# Shaping a minibinder against a DUF86 protein from Ignavibacterium

The target is a DUF86 domain-containing protein from Ignavibacterium, and the sequence used here may represent a single domain. Its binding site is a mostly helical surface, interrupted by a loop, that mixes hydrophobic and charged side chains.

The target sequence: MHDKEVLEKHLNALYLNLKNLEKHKGISESDLRNNIDLLWILERGIYLSLQNIFDTFVHYIVSYLNDEWESYADIAEVLFRNNIIDQEKKQLLIQMAGFRNRLSHDYLGLDNKVLIEIVNNRLDDFYYFAKIISNLIDENDH

The starting binder, 78 residues long: SLKEEYLEIAEEFLEEMEELFEELGEDNEEVREYLEAFRSTFARLRAAPEDDEEEVEELFYKANYLSVAFAAALWLSN

Backbone model:
Amino acid sequence: MHDKEVLEKHLNALYLNLKNLEKHKGISESDLRNNIDLLWILERGIYLSLQNIFDTFVHYIVSYLNDEWESYADIAEVLFRNNIIDQEKKQLLIQMAGFRNRLSHDYLGLDNKVLIEIVNNRLDDFYYFAKIISNLIDENDH
Amino acid sequence: SLKEEYLEIAEEFLEEMEELFEELGEDNEEVREYLEAFRSTFARLRAAPEDDEEEVEELFYKANYLSVAFAAALWLSN
């Protein structure tokens, strides 16, 4: 599969996940307390969106930058030193990496207040990195 | 043992949390409070009797909760 096509596939999947999460903007604690299916959908959607962002950047770093990395936090540093993101967005991506790492070990599920905050107020953080991926695809079309 | 396994996992959480705190969290009171609560819970886990499996499990689950709360606060309260 052409490397551009791999990135496009990841981007399309990410946008689909984010559109599904966006349908649930405005949720409250009572919505989650009485609907375990909704809770599972949101937790999975958030986890899959985070994983997609980092896996896509790993693919980009390996395939186009020939750079090295050890952790998801290192991904943010690589993108910063290659002038793809600024310092503020590097810090944001490191914060999201830390959260994603905790989710992979979390057997007890997320606090409902955290789910509500992400879905209602922080989806733009995901859309920002989706746009970065889109720009990288356009720049490497040649 | 169960306690040894949980301590090893919790120590990994603590190492990552300390690095994130030093890099990004030192000016955030909520993040600091979660880290301090985790440190206290980890100390209690270390001191807990190995054969008190209920206390060991309860302390580990609390530590796990605090590590998630720390990471969420670090991201979502900036």

The binder's first and third helices face the site, which runs from Gln91 to Phe126 of the target. Every structure and effect described here is computed, and none has been confirmed by experiment. Each step mutates the best design so far, called the reference, and is compared with it. Mutations always refer to the binder.

## Across helices 1 and 3

What does Glu16Val + Ala71Phe + Leu76Met do to complex formation? It is predicted to be strongly disfavoured, and the starting design remains the reference. There, Glu16 on helix 1 forms a salt bridge with the target's Arg102 and a hydrogen bond with its Asn101. On helix 3, Ala71 lies against target Phe99 and Arg102, while Leu76 meets Glu117, Ile118 and Arg122. Valine cannot make glutamate's polar interactions, and phenylalanine needs much more room than alanine. However, the variant has no reliable placement on the target, and no single mutation can be blamed.

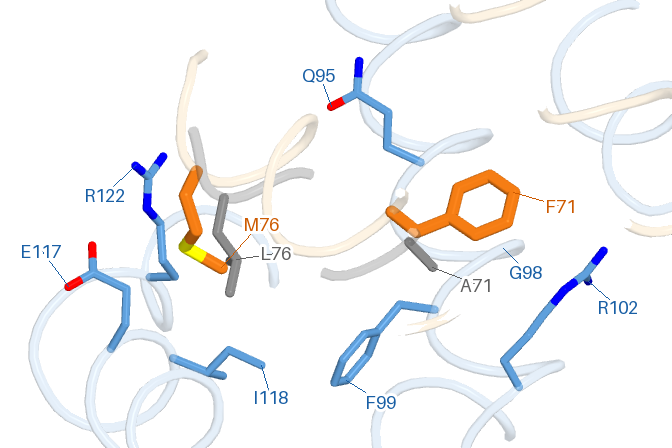
Leu76Met and Ala71Phe near target Phe99, Arg102, Ile118 and Arg122, with old side chains in gray, new ones in orange and target residues in blue. Dashes in these pictures mark polar contacts in a single prediction; some don't hold up in repeat predictions, and the text doesn't count them.

How does Leu20Ser affect binding? It is predicted to impair binding and is dropped. Leu20, on helix 1, only grazes the target's Ile94 and Gly98, and serine keeps no consistent contact. So small a loss hardly explains the result. Leucine may also support the binder's own helical packing, which a small polar residue would do less well.

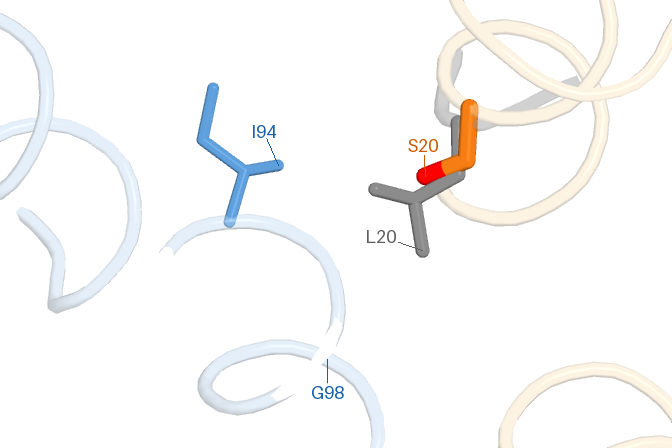
Leu20Ser beside target Ile94 and Gly98.

What happens to affinity with Ser40Ala + Asn64Tyr + Ala69Met? Predicted affinity increases, and this design becomes the reference. On helix 3, Asn64 hydrogen-bonds to the target's Asp106. Tyrosine instead bonds to the backbone of target Arg102 and rests against Arg102 and Tyr107. Met69 reaches target Asp111 and Val114, where alanine had no lasting contact, and the binder's Tyr61 also picks up Tyr107. Position 40, on helix 2, makes no regular contact either way. Broader coverage of the target is a plausible cause, though the credit belongs to the three mutations together.

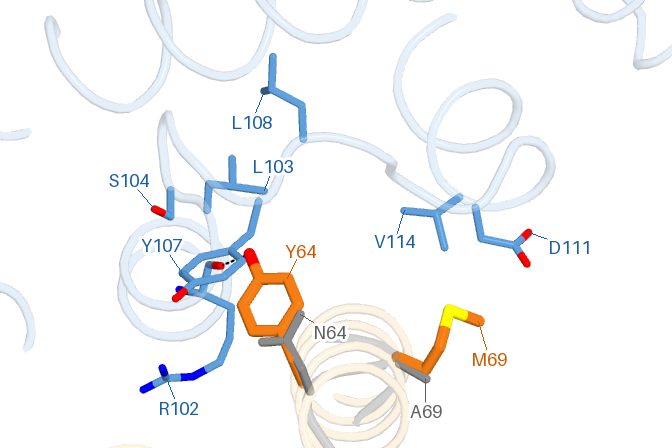
Asn64Tyr and Ala69Met with target Arg102, Tyr107, Asp111 and Val114.

## The binder's C-terminal end and its neighbours

How does complex formation respond to Leu24Ala + Val68Ile + Trp75His? It is predicted to be heavily disfavoured, so the reference stands. Trp75, late in helix 3, nestles among the target's Gln95, Met96, Phe99, Ile118 and Phe126, and hydrogen-bonds to Asp125 and the backbone at Arg122. Leu24 on helix 1 covers target Gln91 and Ile94, while Val68 just brushes Phe99, Arg102 and Leu110. The variant cannot be placed with confidence. A smaller, more polar histidine would probably fill tryptophan's hydrophobic pocket poorly, but the other two mutations may contribute.

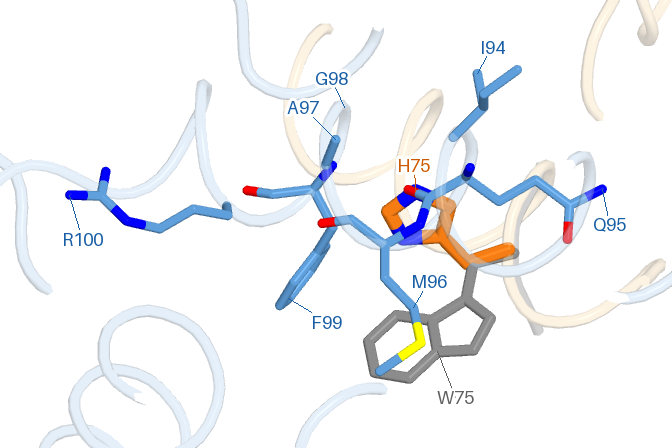
Trp75His near target Gln95, Met96 and Phe99, with the variant laid onto the earlier design's pose.

What does Asn78Asp do to binding? Predicted binding is essentially unchanged, and asparagine stays. This last residue sits beyond helix 3 and trades a faint contact with the target's Gln95 for an equally faint one with Arg122. A negative charge might seem a good match for arginine, but no salt bridge appears.

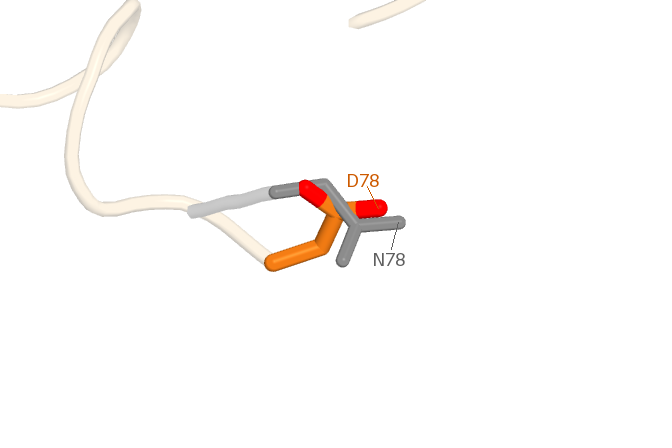
Asn78Asp, with no target residue close enough to be drawn.

What is the effect of Ala72Val on affinity? Predicted affinity falls sharply, and the mutation is discarded. Both side chains touch the target's Phe99 and Val114 from helix 3, but their neighbours shift. The binder's Tyr65 loses its hydrogen bond to target Asp111, and Met69 loses both Asp111 and Val114. New hydrogen bonds from binder Ser67 to Arg102 and from Asn78 to Arg122 evidently fail to compensate. The likely reading is that valine's branched side chain is too bulky here and changes how the helix sits.

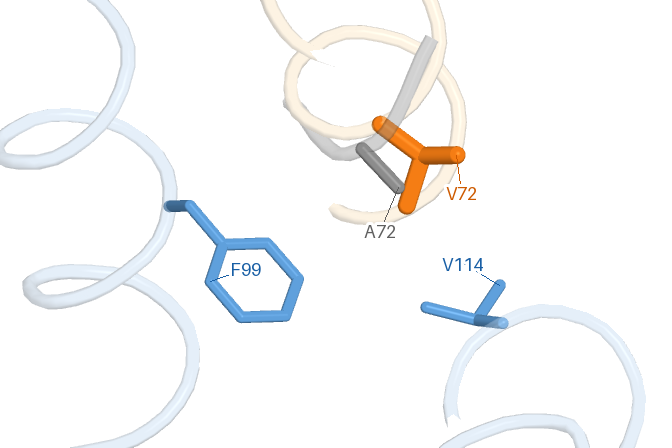
Ala72Val against target Phe99 and Val114.

How does Leu76Phe bear on complex formation? It is predicted to be favoured, and the variant becomes the reference. Phenylalanine keeps leucine's contacts with the target's Glu117, Ile118 and Arg122, including a backbone hydrogen bond, and also reaches Val114. Nearby, binder Asn78 gains a backbone hydrogen bond with Arg122 as Trp75 loses one, and Tyr65 settles against Asp111. The broad ring probably suits this patch because it covers both hydrophobic residues and the carbon-rich stems of the charged ones.

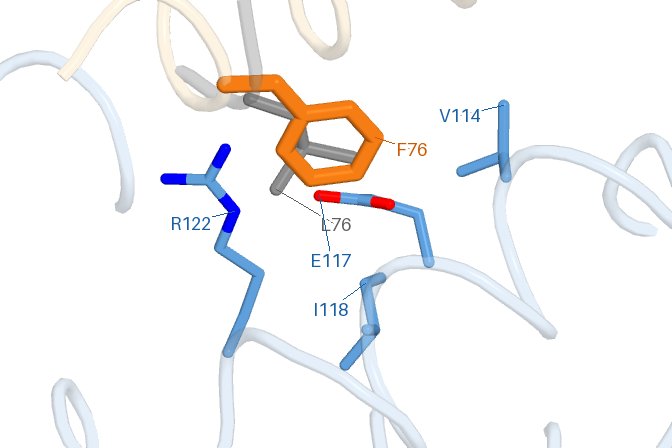
Leu76Phe with target Val114, Glu117, Ile118 and Arg122.

Does Ala71Met alter binding? Modelled binding stays about the same, so alanine is retained. Methionine extends the contact from the target's Phe99 to Gly98 and Arg102. Binder Ser67 gains a hydrogen bond to Arg102, while Glu16 loses its bond to Asn101. There seems to be room for a flexible side chain here, but filling it brings no net benefit.

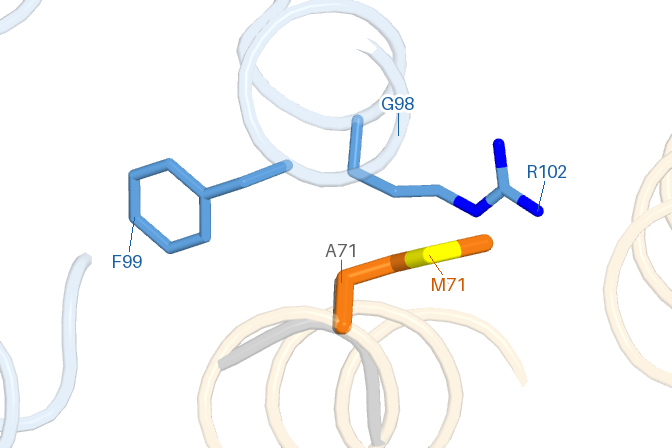
Ala71Met beside target Gly98, Phe99 and Arg102.

## The target's loop and the flanks of the site

Does Phe60Tyr shift affinity? It has no discernible effect on predicted affinity and is not carried forward. Phe60, on helix 3, leans on Tyr107 in the target's loop, whereas tyrosine holds no stable contact. That suggests this meeting of aromatic rings contributes little.

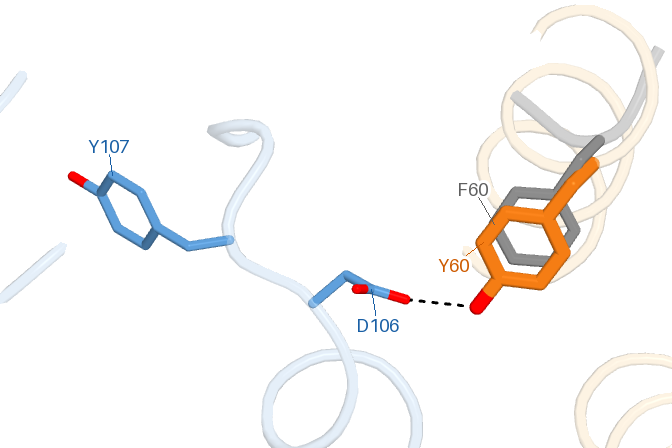
Phe60Tyr near target Asp106 and Tyr107.

What does Tyr64Asp mean for complex formation? It is predicted to be largely unaffected, and tyrosine remains. Aspartate gives up the hydrogen bond to the target's Arg102 backbone and the ring contact with Tyr107. It bonds to the Tyr107 backbone instead, while bringing a negative charge close to target Asp106. The new bond may offset those costs. This tolerance also cautions against crediting Tyr64 alone for the earlier three-mutation gain.

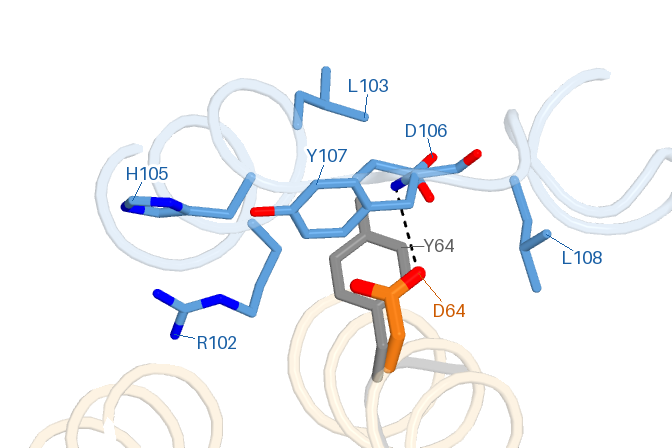
Tyr64Asp among target Arg102, Asp106, Tyr107 and Leu108.

How does Glu16Asp + Leu20Phe + Asn78Lys change binding? It is predicted to impair binding severely, and the reference is kept. The shorter Asp16 preserves the salt bridge to the target's Arg102 but not the hydrogen bond to Asn101. Phe20 presses on target Ile94 and Gly98, which leucine only skims. Lys78 loses asparagine's hydrogen bonds to Gln95 and Arg122, and binder Leu74 slips off Gln95. Crowding at position 20 or a positive charge near Arg122 could be responsible, but the effects cannot be separated.

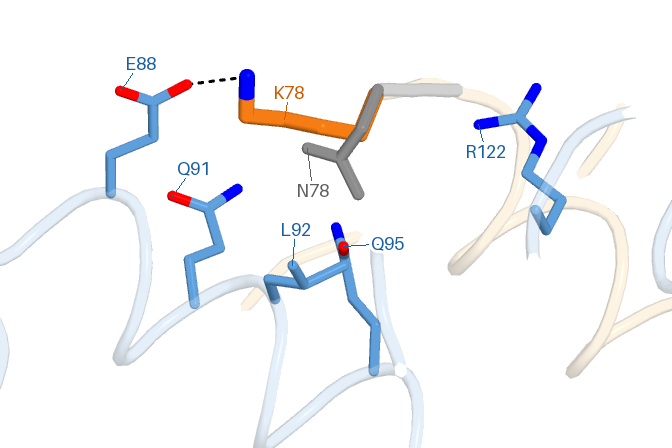
Asn78Lys near target Gln91, Gln95 and Arg122.

Where does Phe13Glu leave affinity? Predicted affinity is about level, so phenylalanine stays. On helix 1, its ring lies against the target's Arg102 and His105. Glutamate replaces those contacts with a salt bridge to Arg102, and binder Glu16 loses its hydrogen bond to Asn101. Arginine can partner either an aromatic ring or an acid, and here the two appear roughly interchangeable.

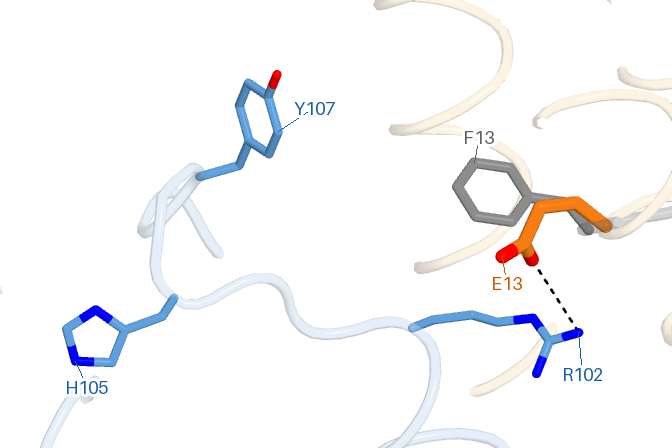
Phe13Glu with target Arg102, His105 and Tyr107.

## Along helix 3

What follows for complex formation from Ala71Pro? It is predicted to be disfavoured, and the mutation is set aside. Proline keeps alanine's contact with the target's Phe99 and adds Gly98. Binder Glu16 loses its bond to Asn101, but that also happens with the tolerated methionine. A likelier cause is the backbone: proline lacks the amide hydrogen needed for helical hydrogen bonding and tends to bend a helix.

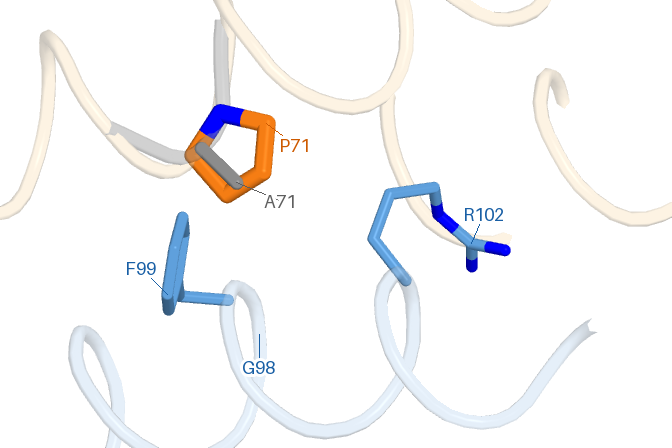
Ala71Pro next to target Gly98, Phe99 and Arg102.

What does Ser67Arg + Ala71Ser + Trp75Phe do to binding? Predicted binding is greatly impaired, leaving the reference in place. No dependable pose emerges, so any explanation rests on the old contacts. Ser67 sits at the edge of the target's Arg102, where another arginine could be repelled. Serine at 71 would put a polar group beside target Phe99. Phenylalanine at 75 is smaller than tryptophan and lacks the ring nitrogen to hydrogen-bond with Asp125. Any of these could matter.

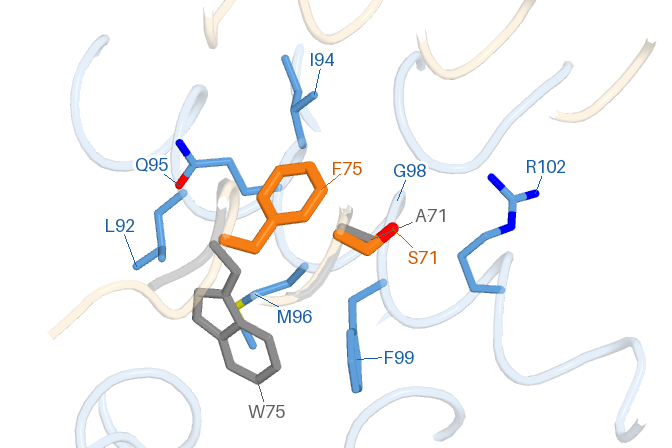
Trp75Phe and Ala71Ser near target Gln95, Met96, Phe99 and Arg102, with the variant laid onto the earlier design's pose.

How does affinity fare with Tyr61Ile + Tyr65Lys + Ala72Thr? Predicted affinity decreases, and none of the three is kept. Position 61 moves from the target's Tyr107 to Leu108. Lys65 also meets Leu108, abandoning tyrosine's hydrogen bond and contact with Asp111. Thr72 retains target Val114 but loses Phe99, and binder Met69 again lets go of Asp111 and Val114. The resemblance to Ala72Val hints that branching at 72 is the problem, although this step does not isolate it.

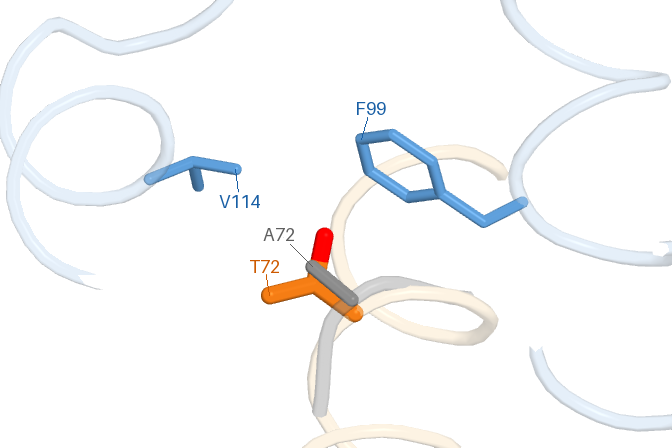
Ala72Thr with target Phe99 and Val114.

What does Tyr61Leu do to complex formation? It is predicted to be favoured, and this variant becomes the reference. Tyrosine rests on the target's Tyr107, while leucine sits against Leu108. Two aliphatic side chains may fit together more snugly here, and leucine is a good helix former. Isoleucine reaches Leu108 too, but its two accompanying mutations prevent a fair comparison.

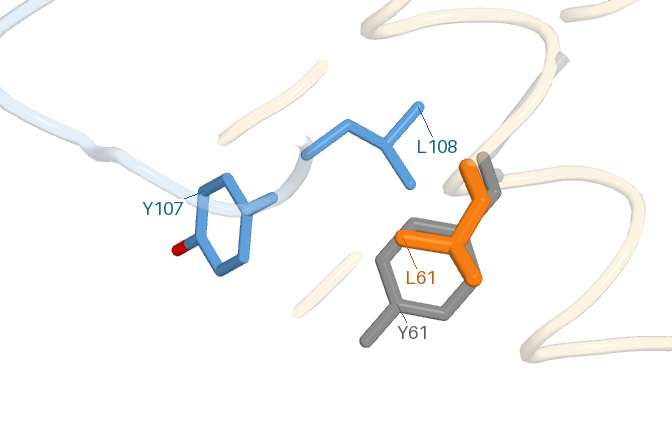
Tyr61Leu beside target Tyr107 and Leu108.

## The whole interface

The best design carries Ser40Ala + Tyr61Leu + Asn64Tyr + Ala69Met + Leu76Phe. It is predicted to bind far better than the starting design, with a confidently modelled interface.

Its sequence: SLKEEYLEIAEEFLEEMEELFEELGEDNEEVREYLEAFRATFARLRAAPEDDEEEVEELFLKAYYLSVMFAAALWFSN

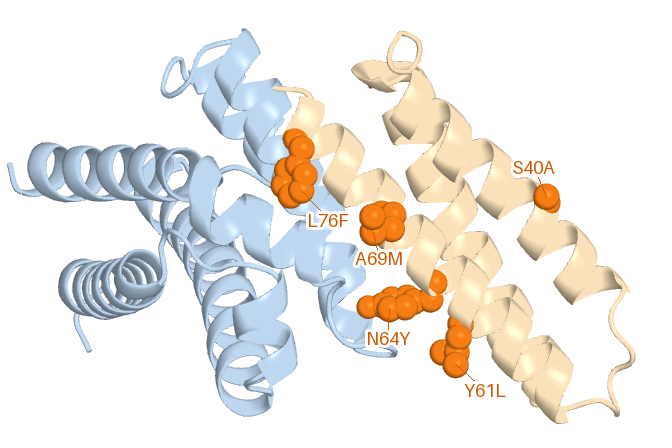
The final complex, with the target in pale blue, the binder in pale orange and side chains that differ from the start as orange spheres.

The predictions favour a binder whose third helix carries most of the interface. Tryptophan at 75 fills the pocket formed by target Met96, Phe99, Ile118 and Phe126 and bonds to Asp125. Both variants that replace it lose their pose, though each has other mutations. Phenylalanine is preferred at 76, spanning target Val114 to Arg122, and leucine at 61, against Leu108. Alanine suits position 72, where it appears to let binder Tyr65 and Met69 stay on the target's Asp111.

On helix 1, the favoured design keeps Glu16 paired with target Arg102 and leucines at 20 and 24 near Ile94. There is more freedom elsewhere: taken singly, glutamate at 13, tyrosine at 60, aspartate at 64 or 78 and methionine at 71 make little predicted difference. The predictions argue against valine, and possibly other branched residues, at 72, proline at 71 and serine at 20.